Antibody variants against an ACT domain-containing protein

The target is an ACT domain-containing protein from Erysipelotrichia.

Target sequence: MTKDYLIIHKKVLPDYFIKVIEVNQAIKEKKYPNISEAVKAVGISRSTYYKYKDYVFLPEESTITKKAILSVDLIHRPGSLSSVLNVLKNNKISILTISQSLPVNELANVIISIDITDINISMNELIRELKVLKQVKDVKLIAFE

Starting antibody Fv: VH: QVQLQESGPGLVKPSETLSLTCTVSGFSVNNSLWHWVRQAPGKGLEWLGVILGAEWTDYNTPFTSRLTISVDTSKNQFSLKLSSVTAADTAVYYCARLANSYLDHWGQGTLVTVSS VL: EIVLTQSPDFQSVTPKEKVTITCRASQSLINRLHWYQQKPDQSPKLLIKHASTLVSGIPSRFSGSGSGTDFTLTINSLEAEDAATYYCQQLRNNRITFGQGTKLEIK

In silico complex, binder last:
């Protein structure tokens, strides 16, 4: 996040910002043949749309690089971490940072920061793929940016 | 402060194995992704590969058959081995740390010359 | 593989001039494009991260812009110490590529 942006609950935003977001979604989903039809259907003027279209986004629509932070509880054995990292690589995920705890009772916790901009599955599907690894005890999504 | 220092022989004979070590200080070698990059004299930067932990690696395609990157946790070091070298492998070799998709810390570089 | 093509390969420049170096990517990088300066006999030094974010300690005469496939490094008032080779870099799927480099020399 840059310091030029805020995350604000949409309940406190003017309705026309919500409609700008709706038009952007409709265009992305190709629900209408052109912007004129999209703004008409959503109920804002073209001038209002163009004034704000580049400044108001849902968090997942941002042009900022998308990141997630995972907490993974592993059995502390050779190959445990590599199996997790290979799942990430196979799903077009780049690893940005990693922090591994000292093992306690053969279990270790790993905090992994990942770049999910190019991810080709949902985060829920990724979590499920990681949880089925026999050396993985648990996976939690700590943060999503 | 994180510091990286390359070390190893500056001269290697053709067909032998080039071996270099990067000593990391001020940061645990287990807690980052570590890269090797080289630069032939007068040429651009060429990425060789990355390691995380003791055994997770990824190598640039031309080097997959000749390159091995490894970690020695007890010495806080990571190393490069490039087998079957030729004169084309003469270069300055750099080790570097990844942060958020860019390399934020680099070693000073060490020149390795492949010559009889 | 993502190819980064820099332009120009070489430029002879006059002090105090504005210098522009471009980097074009074979695929969209969004903003994950970084710039390095390398002076003779030195390791590369990070200047700009994420297309436009100036690294702490780097002079403000350096700036970066662009997104997607077209990126620009600008030196707004060239100083003699800026004579160096400049590289753009990306990372995707844990793999790094660099541009071929742009060498700046002082007239």
């Amino acid at each position: 996040m840059t310091k030029d942006y805020l995350i604000i609950h949409k309940k406190v935003l003017p309705d026309y910002f919500i409609k700008v977001i709706e038009v952007n979604q409709a265009i992305k989903e190709k629900k209408y043949p052109n912007i004129s039809e999209a703004v008409k259907a959503v109920g804002i003027s073209r001038s209002t749309y163009y004034k704000y279209k580049d400044y108001v986004f849902l968090p997942e629509e941002s042009t900022i690089t998308k990141k997630a932070i995972l907490s993974v509880d592993l059995i502390h054995r050779p190959g445990s971490l590599s199996s997790v990292l290979n799942v990430l690589k196979n799903n077009k995920i780049s690893i940005l940072t990693i922090s591994q705890s000292l093992p306690v009772n053969e279990l270790a916790n790993v905090i992994i920061s990942i770049d999910i901009t190019d991810i080709n599955i949902s985060m829920n599907e990724l979590i499920r793929e990681l949880k089925v690894l026999k050396q993985v005890k648990d996976v939690k999504l700590i943060a999503f940016e | 402060q994180v510091q990286l220092q390359e070390s190893g022989p500056g001269l290697v004979k053709p067909s032998e194995t080039l071996s270099l070590t990067c000593t990391v200080s001020g940061f645990s070698v287990n807690n980052s992704l570590w890269h090797w990059v080289r630069q032939a004299p007068g040429k651009g930067l060429e990425w060789l590969g990355v390691i995380l932990g003791a055994e997770w690696t990824d190598y640039n395609t031309p080097f997959t058959s000749r390159l091995t990157i490894s970690v020695d946790t007890s010495k806080n070091q990571f190393s490069l081995k490039l087998s079957s070298v030729t004169a084309a492998d003469t270069a300055v070799y750099y080790c570097a740390r990844l942060a958020n998709s860019y390399l934020d810390h680099w070693g000073q570089g060490t020149l390795v010359t492949v010559s009889s | 593989e993502i190819v980064l093509t820099q332009s120009p390969d070489f430029q002879s420049v006059t002090p105090k001039e504005k210098v522009t170096i471009t980097c074009r990517a074979s695929q969209s990088l969004i903003n994950r494009l970084h710039w390095y300066q390398q002076k003779p006999d030195q390791s590369p030094k990070l200047l700009i991260k994420h297309a436009s974010t100036l690294v702490s300690g780097i002079p403000s005469r350096f700036s970066g812009s662009g997104s997607g496939t077209d990126f620009t490094l600008t030196i707004n008032s060239l100083e003699a110490e800026d004579a160096a080779t400049y590289y753009c870099q990306q990372l995707r799927n844990n793999r790094i590529t660099f541009g071929q480099g742009t060498k700046l020399e002082i007239k």

All structures and outcomes here are computed, so statements about binding describe predicted interface quality and rest on no experiment.

The first variant combines H:S32A and L:I30Q (H: and L: mark the antibody's heavy and light chains, target residues have no prefix, and each chain is numbered sequentially). H:S32 only grazes I98, while L:I30 rests against T63. The pair is predicted to improve binding, and both mutations are carried forward. The alanine still just grazes I98, whereas the glutamine lies against T117. A polar side chain may suit this threonine-rich surface, but neither mutation can be credited separately.

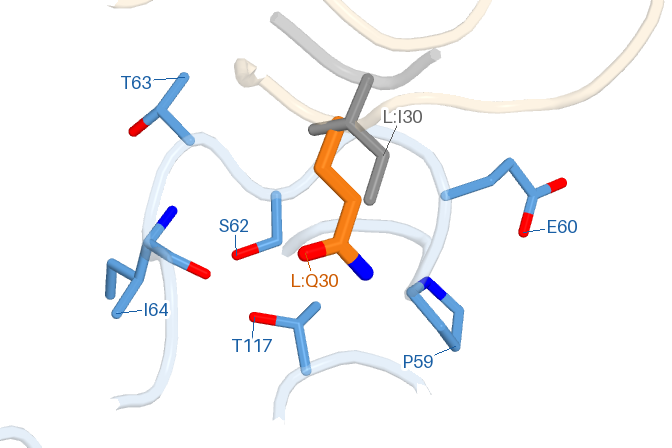
L:I30Q near T63 and T117, with the old side chain in gray, the new one in orange and target residues in blue. Throughout, dashed lines are the polar contacts of just the one model drawn; only those that persist from model to model count as bonds in the text.

The next variant pairs H:N30S with L:Q30S, replacing an asparagine that brushes I98 and Q100 and the glutamine on T117. It is level with the best design so far by the score and is set aside. The serines make only faint contact, H:S30 with I98 and L:S30 with T63, which suggests that neither longer side chain contributes much.

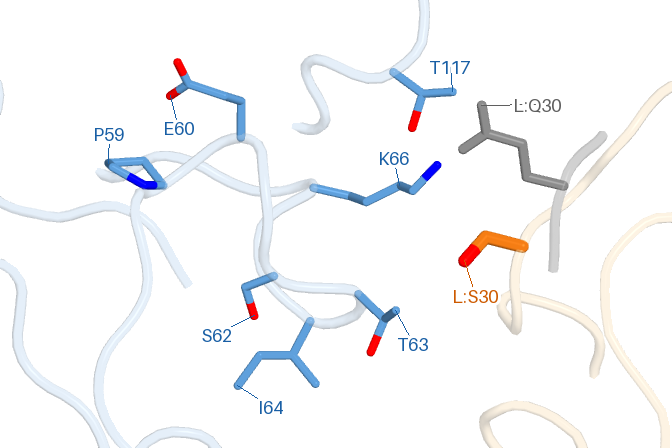
L:Q30S, with target residues S62, T63, K66 and T117.

L:Q30S is then made alone, again removing the glutamine that meets T117. Predicted binding is essentially unchanged, and the glutamine stays. Here the serine sits against T63 and hydrogen bonds to its backbone, apparently exchanging one modest contact for another.

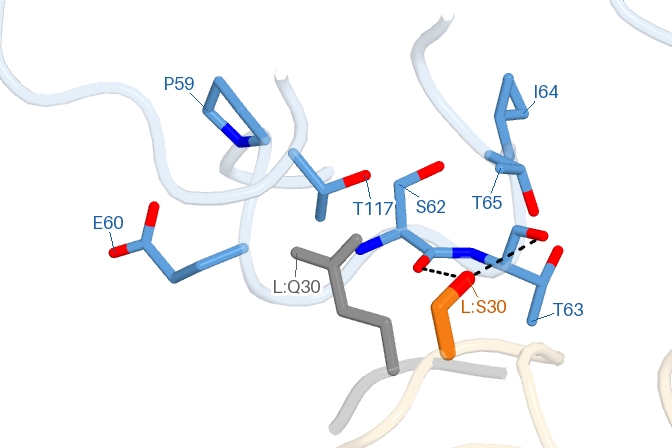
L:Q30S among target residues T63, T65 and T117.

L:R32H and L:N93W come together. L:R32 lies against T65 and T117 and forms salt bridges with D115 and D118, while L:N93 hydrogen bonds through its backbone to S94. This variant underperforms in silico and is dropped. The histidine offers only a hydrogen bond to D115, and neighboring L:N31 loses its bond to T65. The tryptophan keeps the backbone bond, touches K92 and D118 and hydrogen bonds to the latter, and L:N94 gains contacts with I93 and S94. These additions probably fail to repay the lost salt bridges, although the tryptophan may carry its own cost.

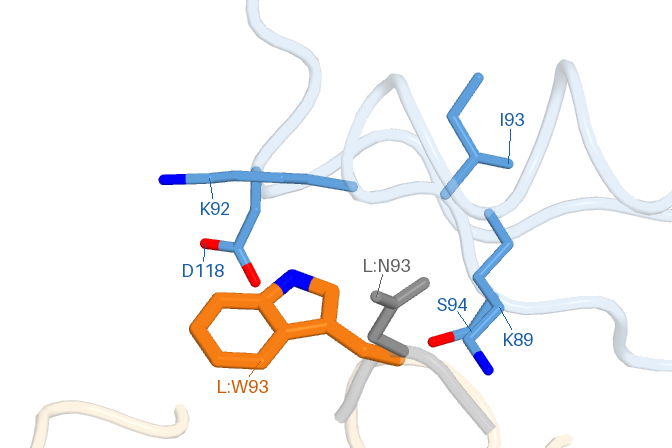
L:N93W, shown with K92, S94 and D118 of the target.

Another pair is H:N100W and L:R32K. The asparagine scarcely reaches L96 and T97, while the arginine spans T65, T117, D115 and D118. The result is inferior by the score, so neither is kept. The tryptophan leans on L96 and H:E55 settles against S82, but the lysine retains only the salt bridge with D115. Positive charge alone may not replace arginine's broad guanidinium group, though the effects of the two mutations cannot be separated.

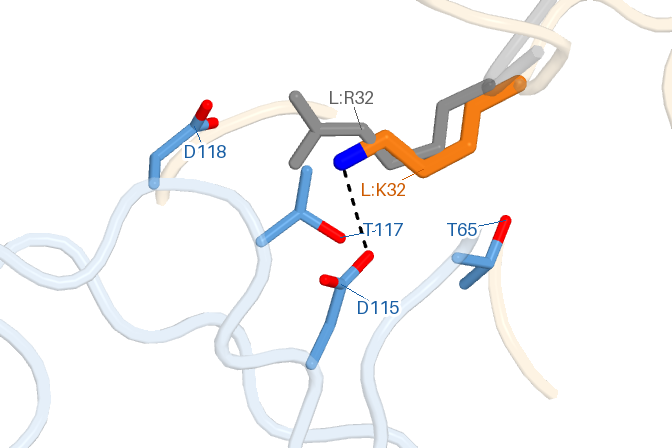
L:R32K beside target residues T65, D115, T117 and D118.

H:A99Y changes an alanine in the third heavy-chain binding loop that makes marginal contact with L96. It is predicted to improve binding by a wide margin and gives the new best design so far. The tyrosine packs against T97. Elsewhere, H:E55 comes to rest on S82 and L:N94 hydrogen bonds to the backbone of I93. The ring likely fills space over the target strand that a methyl group leaves empty, and may help seat the other loops.

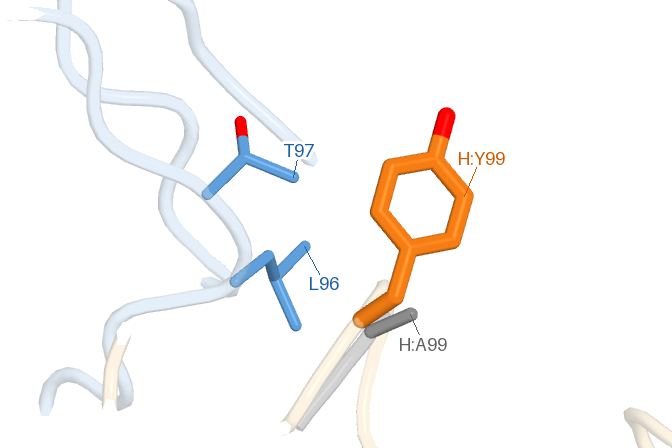
H:A99Y with target residues L96 and T97.

Next door, H:N100E replaces an asparagine whose backbone now hydrogen bonds to that of L96. The mutation is predicted to impair binding and is discarded. The glutamate preserves this bond and adds a salt bridge with K67, but the packing of H:E55 on S82 and of L:R32 on T117 disappears, as does the bond from L:N94 to I93. The new ion pair may be worth less than those contacts plus the cost of stripping water from a carboxylate.

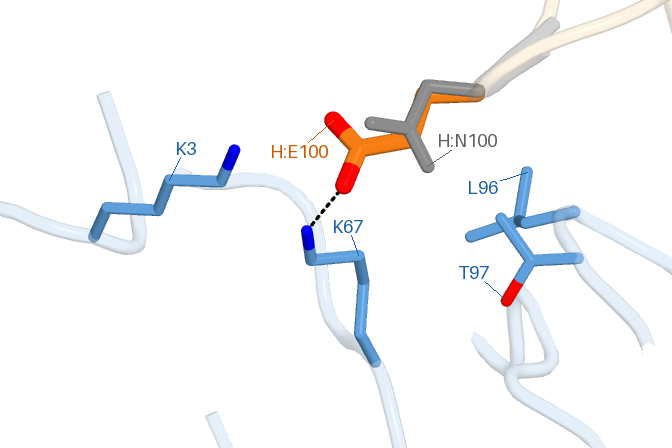
H:N100E near K67, L96 and T97 of the target.

L:Q30S returns, now with H:Y99 in place and the glutamine still lying on T117. The variant performs about the same in silico and is not adopted. The serine hydrogen bonds to the backbone of T63, and L:N94 gains contact with S94. Either polar residue seems to serve here.

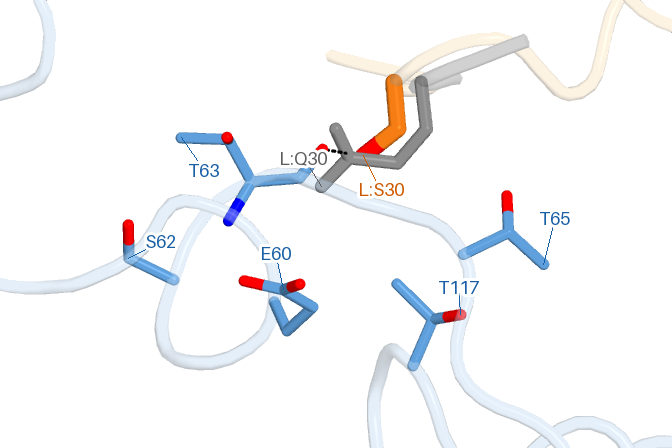
L:Q30S alongside target residues S62, T63 and T117.

L:N93E alters an asparagine that touches K89 and bonds through its backbone to S94. It is inferior by the score, and the asparagine remains. The glutamate keeps the backbone bond but leaves K89 to lie against K92, forming a salt bridge there. The contacts do not readily explain the decline, though exposed salt bridges often bring little net benefit.

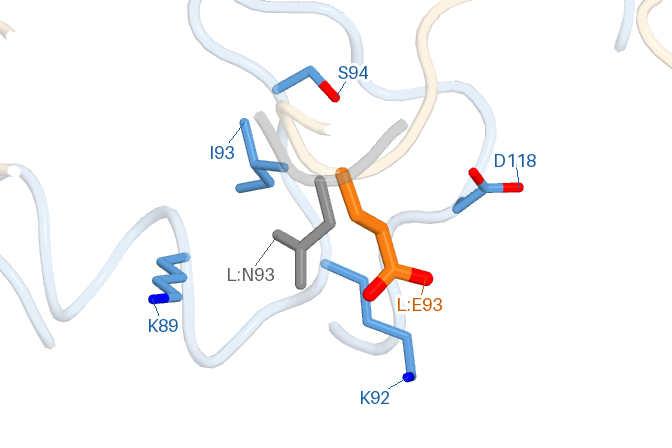
L:N93E with target residues K89, K92 and S94.

L:R32H is now tested by itself, removing the arginine that engages T65, T117, D115 and D118. It underperforms in silico and is not retained. The histidine touches and hydrogen bonds to T65, but the salt bridges vanish and L:Q30 loses contact with T117. Short and mostly neutral, histidine appears poorly matched to this acidic patch.

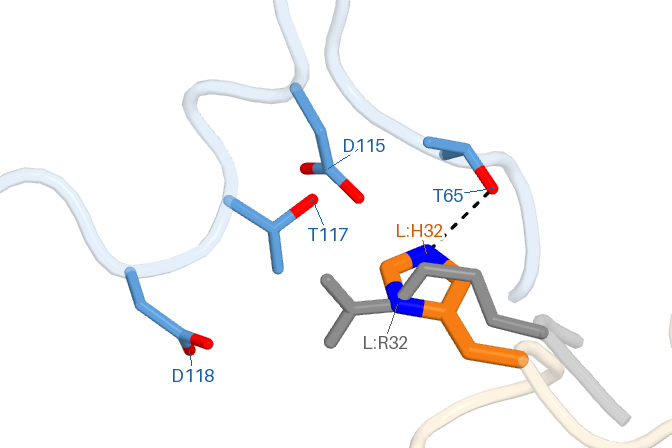
L:R32H, shown with T65, D115, T117 and D118 of the target.

L:L91Y replaces a leucine in the third light-chain binding loop that only skims S94. The variant is superior by the score and becomes the best design so far. The tyrosine lies along S94 and I95 and hydrogen bonds to the I95 backbone. H:E55 gains a bond to the S82 backbone, while L:N94 loses its bond to I93. The benefit plausibly comes from a side chain that can both cover the strand and satisfy one of its polar backbone groups.

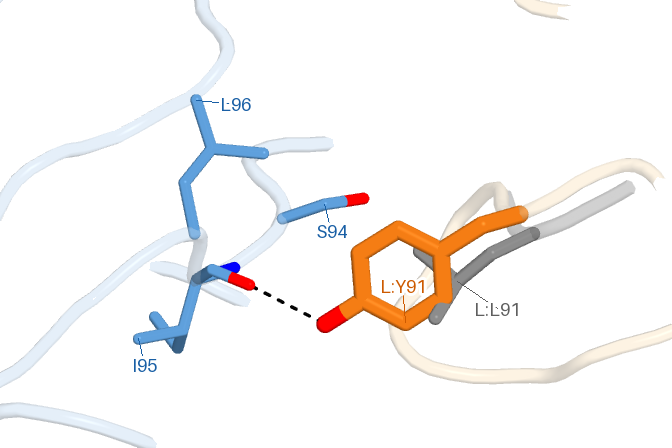
L:L91Y beside target residues S94, I95 and L96.

H:D58E is then combined with L:Y91S. The aspartate forms a salt bridge with K89, and the tyrosine covers S94 and I95. Together the mutations are predicted to impair binding, and both are dropped. The glutamate keeps the salt bridge and adds packing against K89, but the serine hardly reaches S94. L:N94 gains contact with I95, while H:E55 loses its bond to the S82 backbone and L:R32 leaves T117. Loss of the ring is the likelier cause, although neither change is tested alone.

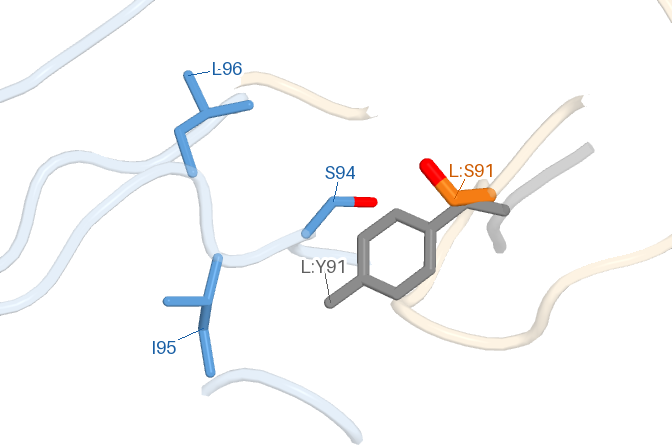
L:Y91S with S94, I95 and L96 of the target.

H:N30L changes an asparagine whose backbone hydrogen bonds to Q100. The variant is comparable by the score, so the asparagine is kept. Leucine makes the same bond, though H:E55 loses its link to the S82 backbone. As with the earlier serine, the side chain at this position seems to matter little.

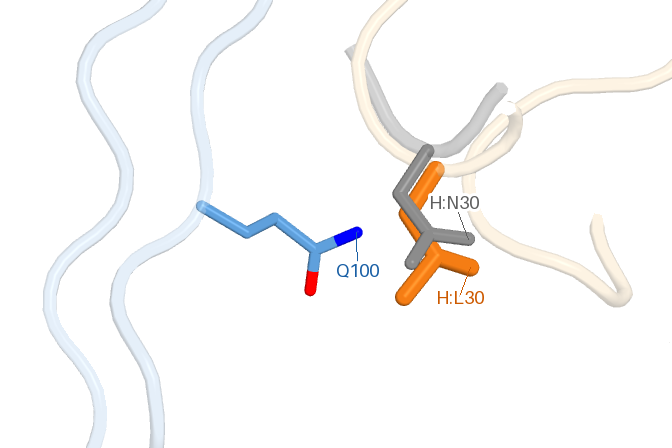
H:N30L next to target residue Q100.

H:E55Q removes the charge from a glutamate that hydrogen bonds to the backbones of G79 and S82, and also touches and bonds to the S82 side chain. Predicted binding stays about the same, and the glutamate remains. The glutamine merely brushes P78, G79 and S82, while L:N94 regains its bond to I93. The glutamate's bonds may do little more than replace those it would make with water.

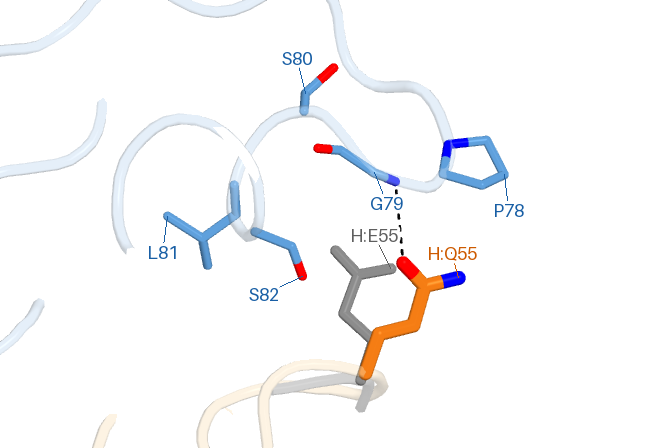
H:E55Q near target residues P78, G79 and S82.

L:N31S shortens an asparagine in glancing contact with S62, T63 and T65. It roughly matches the best design so far in silico and is not taken up. The serine likewise only skirts T63 and T65, consistent with a peripheral position.

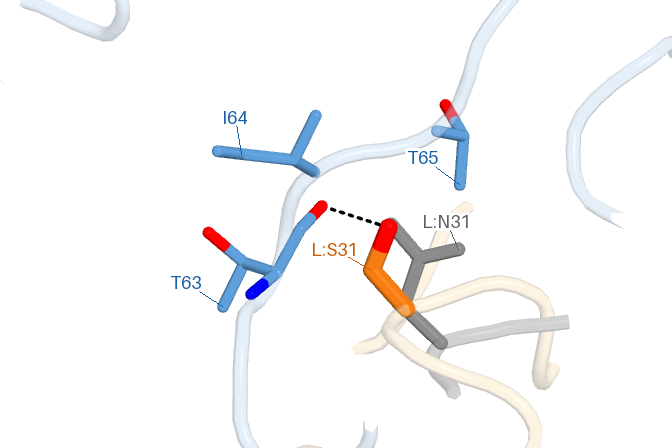
L:N31S with target residues T63, I64 and T65.

The best design overall carries H:S32A, H:A99Y, L:I30Q and L:L91Y. It far outperforms the start in silico, and its interface is modelled with confidence.

Final sequence: VH: QVQLQESGPGLVKPSETLSLTCTVSGFSVNNALWHWVRQAPGKGLEWLGVILGAEWTDYNTPFTSRLTISVDTSKNQFSLKLSSVTAADTAVYYCARLYNSYLDHWGQGTLVTVSS VL: EIVLTQSPDFQSVTPKEKVTITCRASQSLQNRLHWYQQKPDQSPKLLIKHASTLVSGIPSRFSGSGSGTDFTLTINSLEAEDAATYYCQQYRNNRITFGQGTKLEIK

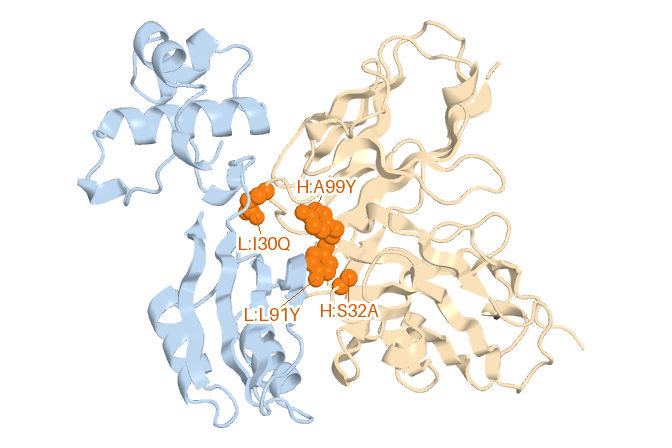
The whole final complex, with the target in pale blue, the antibody in pale orange and the side chains that differ from the start as orange spheres.

The predictions favor a binder that covers the target strand from S94 to Q100 with aromatic side chains and hydrogen bonds to its backbone. The clearest gains come from H:Y99 against T97 and L:Y91 against S94 and I95, amid bonds from H:N30, H:N31, H:N100, L:N93 and L:N94. The acidic patch at D115 and D118 is best served by arginine at L:32, accompanied by L:R92. The models also place H:L33 and H:L52 on the hydrophobic surface of L85, I95 and I98, H:W56 along the helix from S82 to K89, and H:D58 opposite K89, though no variant isolates their contributions.

There appears to be latitude at H:30, H:55, L:30 and L:31. The predictions disfavor histidine at L:32 and glutamate at H:100 or L:93, even though each glutamate reaches a target lysine. Paired mutations also caution against lysine at L:32, serine at L:91, and tryptophan at H:100 or L:93.